Biochemist: Which surface does the binder cover on this glutaminase from Microbacteriaceae?

Structural biologist: Mainly a stretch near the C-terminus, comprising a loop, a helix and the proline-rich segment beyond. The minibinder lays two helices across it. All structures and changes in binding discussed here are computer predictions, with no laboratory measurement behind them.

Biochemist: The target sequence is: MSDDPRIAAARAAIESTVRTLAEADARTELRAEIVEPRRVLGVRRSPQLHPRGRVWRLGVLLLDDSGALFATGASVRAADPKHLALQSSVAYQRREVKVMARAAGVPDGETIDLDALPLDLAELTPAEPNLGPLVLADDGVRVRWAPGAATVPLDAYLRERAELLAHPLPGSVD

The binder starts as: DKEEELRKAIKAFLKAAAKEFEDFIEYFEEQGIGPDDPAFQKSLKILMNMFKRHFEELLKEARR

Backbone model:
């Protein structure tokens, strides 16, 4: 559990990744939740989008600057409506989210991560070795980066994704 | 049976890689950066090395 060297190594890899991304000022996305307001005098108000912080997107994982890790859920980005429809089977939901995001003051062009699933490494045990995309294997914590795909070591996954995300903005000389 | 399992894993890998590659292209298109830009080429090399490593892991699991 807390003494498992595989979990300790995973926590160390996460902490190292946070430092790397923070030092690089790597681009972030908005994590948010859709909140249903309570009925007031028999009137139901529209759902609202509530920002919940900034995260780095690392493939199938999201990571915030406190080291909290999440599995990705749905995402919405301001783009041509045709492109949004092509990118998602929940096209109607994406249009409503775009309206809610504007009402919440979210700038155009932001990527909004909805339904992110918190991943608490304490829940990974030999008896319960699967937690979202994470797998506790004999050689360490691994990530299943796509349905049906093989797993890869978490430390390598984080390092390679952080490398991709930490690059300077396009057009930089470095 | 093992061949069928490998075929399914390769198909899953290709589908996931295609999705990631599409996202990569879209990101640079939004920035107005074409494939001749050094930033595009450097990032593409990193992405391809990622795919190579993931495919190598797939092959290791297929041999178990």
């Amino acid at each position: 559990m807390s003494d498992d060297p595989r979990i300790a190594a995973a926590r160390a890899a996460i902490e190292s990744t946070v430092r790397t991304l923070a030092e690089a000022d790597a681009r972030t996305e908005l994590r948010a939740e859709i909140v249903e307001p309570r009925r007031v005098l028999g009137v139901r108000r529209s759902p609202q989008l509530h920002p919940r912080g900034r995260v780095w997107r690392l493939g199938v994982l999201l990571l915030d600057d406190s080291g909290a890790l999440f599995a990705t859920g749905a995402s919405v980005r301001a783009a041509d409506p045709k492109h949004l429809a092509l990118q998602s089977s929940v096209a109607y939901q994406r249009r409503e989210v775009k309206v809610m995001a504007r009402a919440a003051g979210v700038p155009d062009g932001e990527t909004i991560d909805l339904d992110a699933l918190p991943l608490d490494l304490a829940e990974l045990t030999p008896a319960e070795p699967n937690l979202g995309p994470l797998v506790l294997a004999d050689d360490g914590v691994r990530v299943r980066w796509a349905p049906g795909a093989a797993t890869v070591p978490l430390d390598a996954y984080l390092r390679e994704r952080a490398e991709l995300l930490a690059h300077p903005l396009p057009g930089s000389v470095d | 049976d093992k061949e069928e399992e490998l075929r399914k894993a390769i198909k899953a890998f290709l589908k996931a890689a295609a999705k990631e590659f599409e996202d990569f292209i879209e990101y640079f298109e939004e920035q107005g950066i074409g494939p001749d830009d050094p930033a595009f080429q450097k990032s593409l090399k990193i992405l391809m090395n990622m795919f190579k490593r993931h495919f190598e892991e797939l092959l290791k699991e297929a041999r178990r």

Each trial alters the best binder so far, the parent sequence, and is compared with it. What comes of methionine in place of Ala16, tryptophan in place of Ala39, phenylalanine in place of Ile46 and alanine in place of Glu61?

Structural biologist: The predicted effect is negative. In the parent sequence, these positions meet the target's Trp145, Pro170, Glu163 with Leu164, and Thr151 backbone, respectively. The variant has no reliable pose. Added bulk or the loss of Glu61's hydrogen bond might be responsible, but no single change can be blamed.

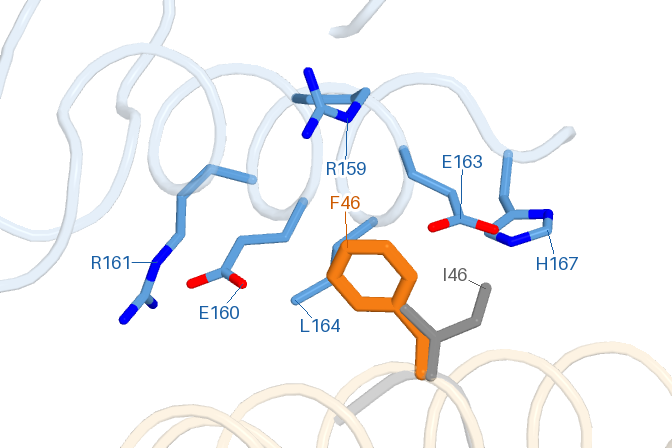
Phenylalanine (orange) in place of Ile46 (gray), overlaid on the earlier pose, near the target's Glu163, Leu164 and His167 (blue). In every panel, a dashed line is a polar contact in that particular model; only those that persist from model to model count as bonds in the text.

Biochemist: And tryptophan in place of Leu58, in the second helix?

Structural biologist: That has a strongly negative predicted effect. Leucine only grazes the target's Ala150, and with tryptophan the binder cannot be placed with confidence. There may be too little room beside that loop for the large ring.

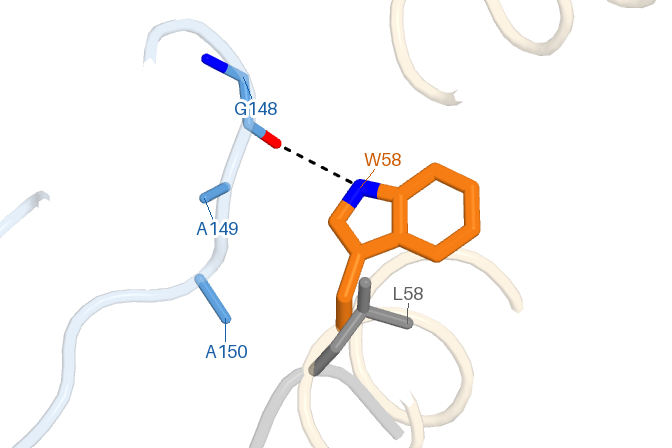
Tryptophan in place of Leu58, beside the target's Gly148, Ala149 and Ala150.

Biochemist: What about valine in place of Leu58?

Structural biologist: Here the predicted effect is neutral. Valine brushes the target's Ala150 just as leucine does, so a modest aliphatic side chain seems sufficient. Leucine stays.

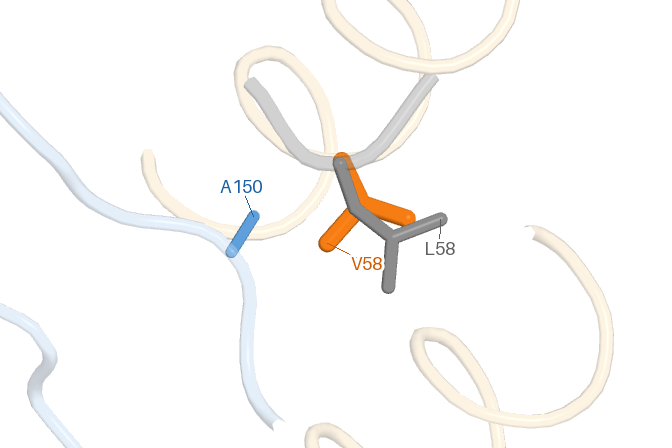
Valine in place of Leu58, next to the target's Ala150.

Biochemist: How about glycine in place of Ala12, tyrosine in place of Phe13, phenylalanine in place of Ala16 and glutamine in place of Glu57?

Structural biologist: Together their predicted effect is sharply negative. In the parent sequence, Ala12 rests on the target's Gly148, Phe13 and Ala16 on its Trp145, and Glu57 forms a salt bridge with its Arg142. No dependable pose remains. Crowding at the tryptophan and loss of the charge pair are both plausible causes.

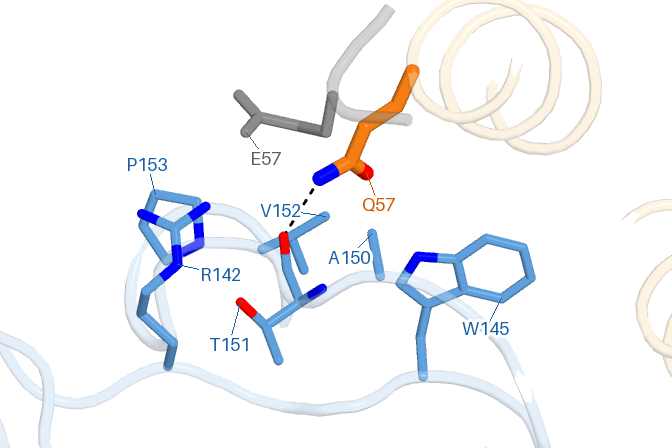
Glutamine in place of Glu57, near the target's Arg142, Val152 and Pro153.

Biochemist: Does glycine in place of Glu26, in the first helix, matter?

Structural biologist: Its predicted effect is negligible. Neither residue keeps steady contact with the target, which probably explains the indifference.

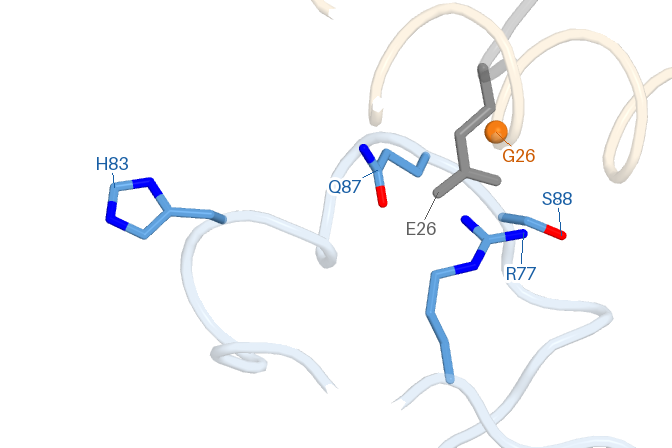
Glycine in place of Glu26, with the target's Arg77, His83, Gln87 and Ser88.

Biochemist: Take glutamine in place of Ala16, leucine in place of Phe28, valine in place of Ile33 and threonine in place of Lys42.

Structural biologist: Overall, the predicted effect is neutral. The pose shifts, and Gln16 reaches the target's Val60 and Ala146 as well as Trp145. Val33 lies on the target's Leu169 instead of Pro170, Leu28 skims that same leucine, and position 42 trades His167 for Pro170. Elsewhere, gains such as a salt bridge from Glu26 to the target's Arg77 may offset lost packing on its Gly148 and Glu163. None of these changes is kept.

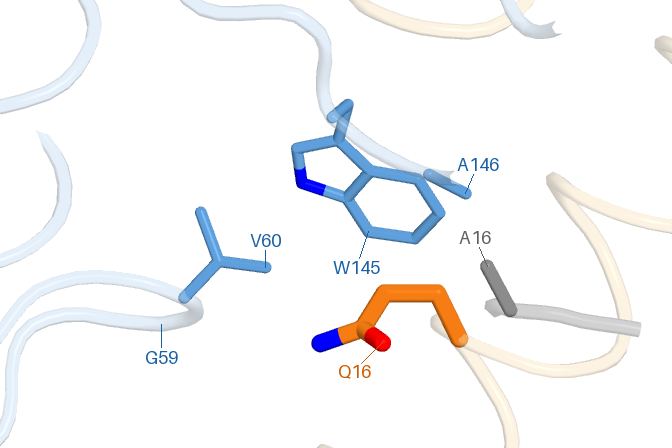
Glutamine in place of Ala16, near the target's Val60, Trp145 and Ala146.

Biochemist: What does valine in place of Ala39 do?

Structural biologist: The prediction shows essentially no effect. This second-helix position switches from the target's Pro170 to Pro168. The binder's Phe28 also reaches that proline, while its Ile33 leaves Pro170, apparently an even exchange of nonpolar contacts.

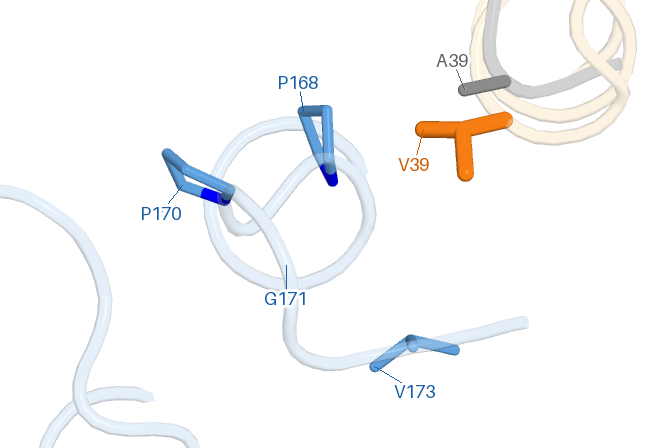
Valine in place of Ala39, beside the target's Pro168 and Pro170.

Biochemist: Consider phenylalanine in place of Ala12, leucine in place of Asp37, methionine in place of Ser43 and asparagine in place of Glu61.

Structural biologist: The set is neutral in its predicted effect. Phe12 still lies on the target's Gly148, and Leu37, in the binder's loop, has no steady partner. Met43 settles against the target's Leu164 and His167, which serine only grazes, but Asn61 lacks glutamate's hydrogen bond to the target's Thr151. Gains and losses may cancel, and the parent sequence stands.

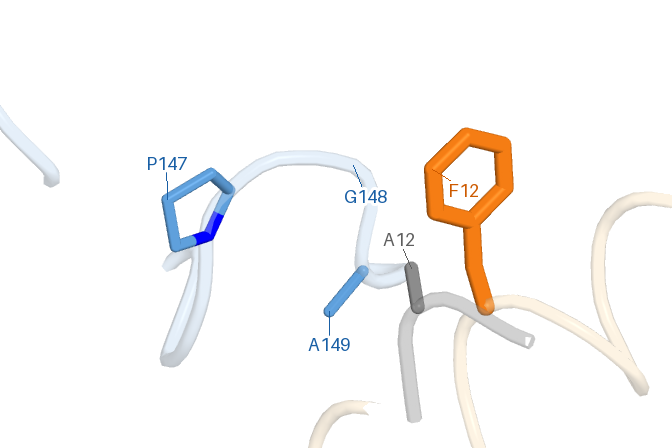
Phenylalanine in place of Ala12, by the target's Pro147, Gly148 and Ala149.

Biochemist: And tyrosine in place of Glu20?

Structural biologist: A negative effect is predicted. From the first helix, Glu20 makes a salt bridge with the target's Arg161, whereas the tyrosine variant finds no trustworthy pose. A bulky, uncharged ring cannot reproduce that pairing, which likely helps position the helix.

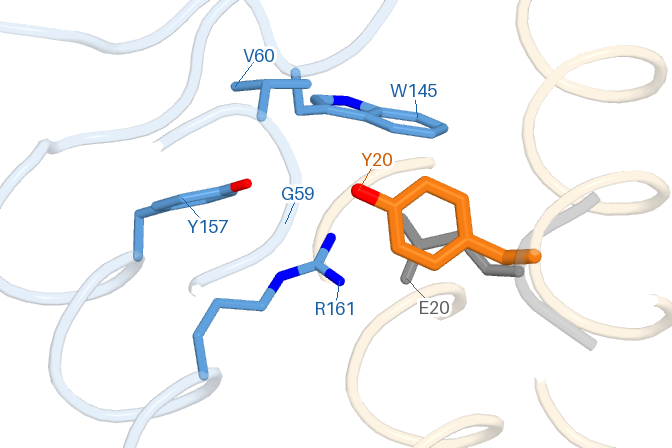
Tyrosine in place of Glu20, near the target's Trp145, Tyr157 and Arg161.

Biochemist: What happens with glycine in place of Ala16?

Structural biologist: The predicted effect is strongly positive, and this becomes the parent sequence. Alanine presses on the target's Trp145, while glycine only lightly touches Trp145 and Ala146. The contacts alone don't explain the gain. Glycine usually destabilizes a helix, but dropping the methyl group may let this one sit more comfortably against the target. That would fit the earlier trials, where larger residues come with a lost or shifted pose, though always alongside other changes.

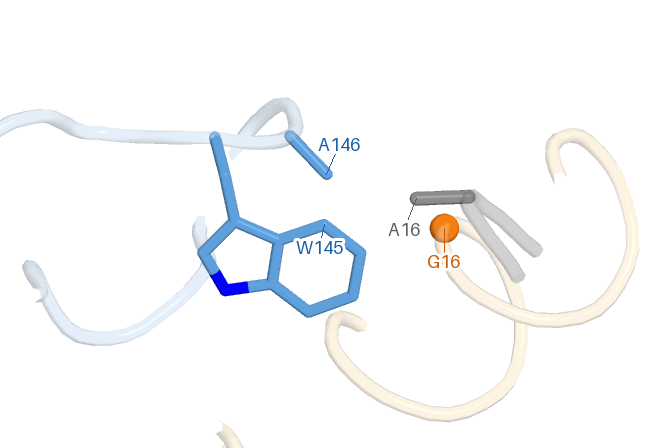
Glycine in place of Ala16, facing the target's Trp145 and Ala146.

Biochemist: On that background, how does phenylalanine in place of Ala39 fare?

Structural biologist: It comes out with a neutral predicted effect. The ring spreads over the target's His167, Pro168 and Leu169, but both this position and the binder's Ile33 lose Pro170. As with valine, packing seems merely to relocate.

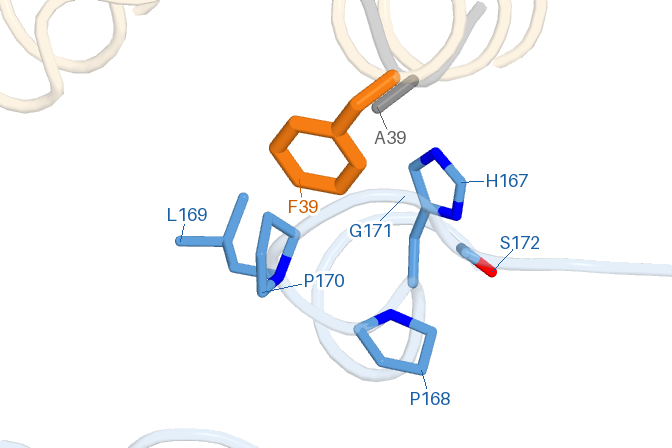
Phenylalanine in place of Ala39, along the target's His167, Pro168, Leu169 and Pro170.

Biochemist: And leucine in place of Ile46?

Structural biologist: No appreciable effect is predicted. Leucine keeps the target's Glu163 and Leu164 and adds His167. Neighbouring packing rearranges, with the binder's Ala39 leaving the target's Pro170. Either aliphatic shape appears to suit this face of the target's helix.

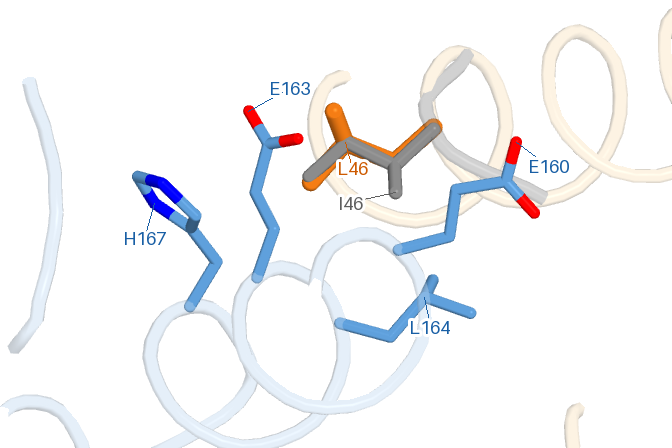
Leucine in place of Ile46, against the target's Glu163, Leu164 and His167.

Biochemist: What about phenylalanine in place of His54?

Structural biologist: The predicted effect is neutral again. Histidine hydrogen-bonds to the target's Trp145 and Glu160. Phenylalanine cannot, yet it still nestles among the target's Trp145, Val152 and Tyr157. Filling this hydrophobic site with a ring may matter more than the bonds. Histidine remains.

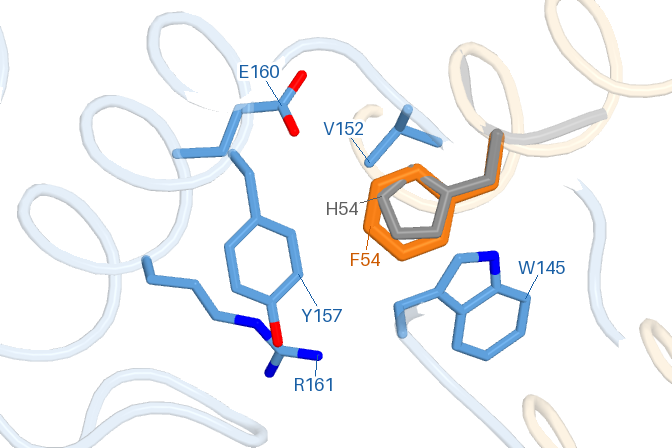
Phenylalanine in place of His54, among the target's Trp145, Val152, Tyr157 and Glu160.

Biochemist: Does proline in place of Gly34 alter anything?

Structural biologist: Any predicted effect is negligible. This position in the connecting loop has no lasting target contact with either residue, and it seems to tolerate the stiffer backbone.

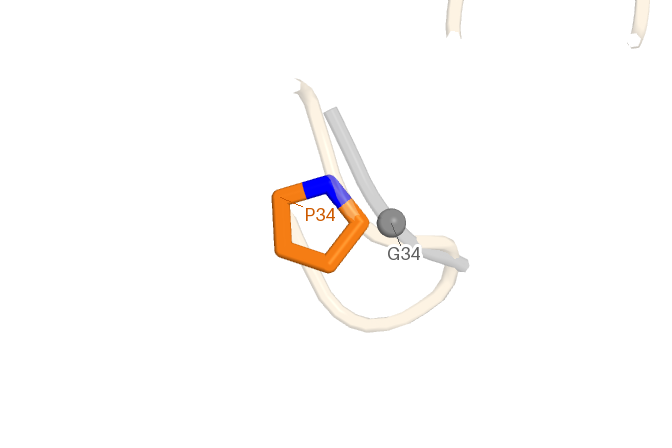
Proline in place of Gly34, with no target residue close enough to show.

Biochemist: Suppose we have glutamate in place of Tyr27, alanine in place of Phe28, valine in place of Ile33 and arginine in place of Ser43.

Structural biologist: For that combination the predicted effect is positive, and all four enter the parent sequence. Tyr27 simply leans on the target's Arg27 and Leu169, whereas glutamate forms a salt bridge with the arginine and keeps the leucine contact. Unlike the short serine, Arg43 hydrogen-bonds to the backbone of the target's Leu164 and His167, and it lies along Leu169. Carbonyls near the end of a helix make good partners for arginine.

Ala28 still grazes the target's Leu169, and Val33 keeps Pro170. The binder's Phe24, Leu47 and Phe51 also gain packing. The new polar links are an appealing explanation, but no change here is assessed alone.

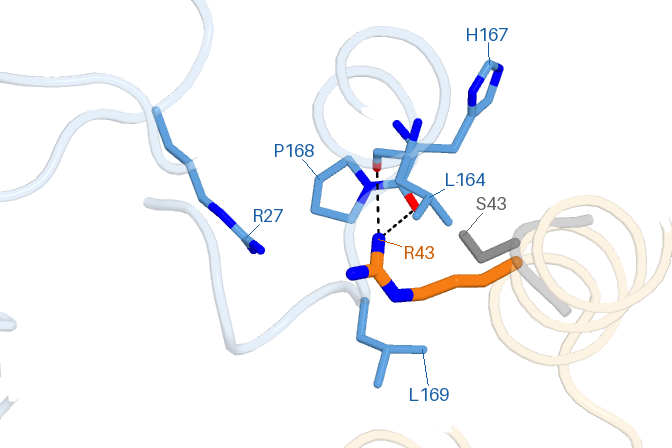
Arginine in place of Ser43, near the target's Leu164, His167 and Leu169.

Biochemist: What follows from glutamine in place of Ala9?

Structural biologist: A neutral effect is predicted. Alanine has no stable contact from this early point in the first helix, and glutamine just reaches the target's Gly148 and Ala150, probably too lightly to matter.

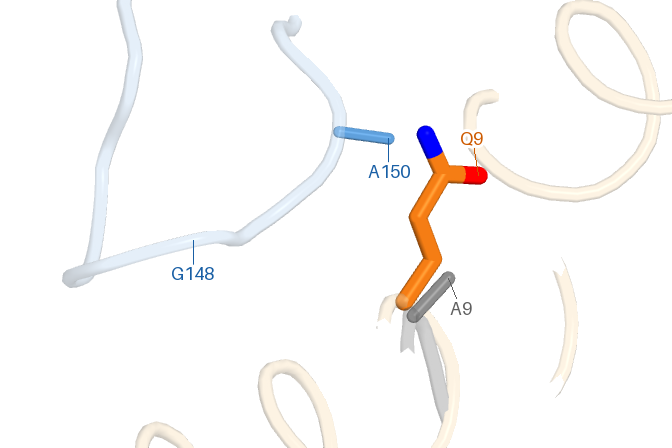
Glutamine in place of Ala9, near the target's Gly148 and Ala150.

Biochemist: And tyrosine in place of Phe40?

Structural biologist: Its predicted effect is neutral too. Both rings skim the target's Leu169 from the second helix, and the hydroxyl finds no target partner, so phenylalanine stays.

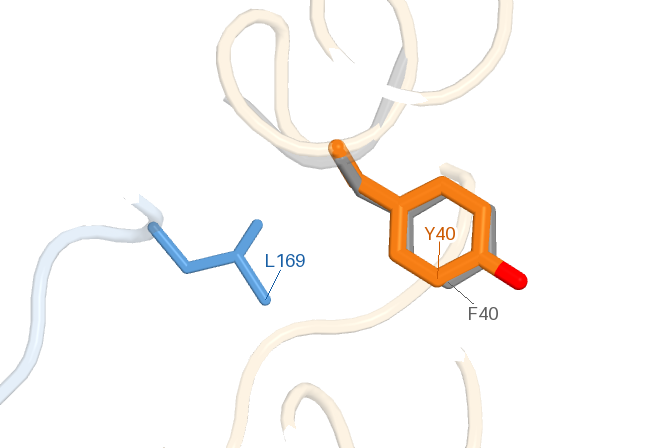
Tyrosine in place of Phe40, beside the target's Leu169.

Biochemist: Which design is best overall?

Structural biologist: The one carrying Gly16, Glu27, Ala28, Val33 and Arg43. Its predicted interface is confident and far better than the starting one, and its sequence is: DKEEELRKAIKAFLKGAAKEFEDFIEEAEEQGVGPDDPAFQKRLKILMNMFKRHFEELLKEARR

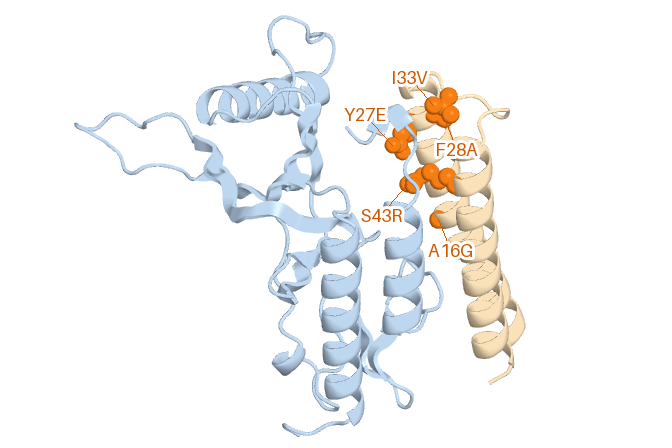
The final complex, with the target pale blue, the binder pale orange and side chains that differ from the start as orange spheres.

Biochemist: So what does this target want from a binder?

Structural biologist: Around the target's Trp145, the predictions favor glycine at binder position 16 and a ring at 54, either histidine or phenylalanine, with Phe13 and Phe51 alongside. The target's helix takes nonpolar side chains at 46, 47 and 50, while Phe24, Val33 and Ala39 cover its Leu169 and Pro170.

The favored design also pairs charges. Its Glu20, Glu27 and Glu57 meet the target's Arg161, Arg27 and Arg142, its Arg53 meets Glu160, and its Arg43 bonds to the target's backbone. Among these, only Glu20 is probed alone.

The predictions argue against tryptophan at 58, tyrosine in place of Glu20 and, less certainly, large hydrophobic residues at 16. Extra reach at 9 or 39 brings no predicted benefit.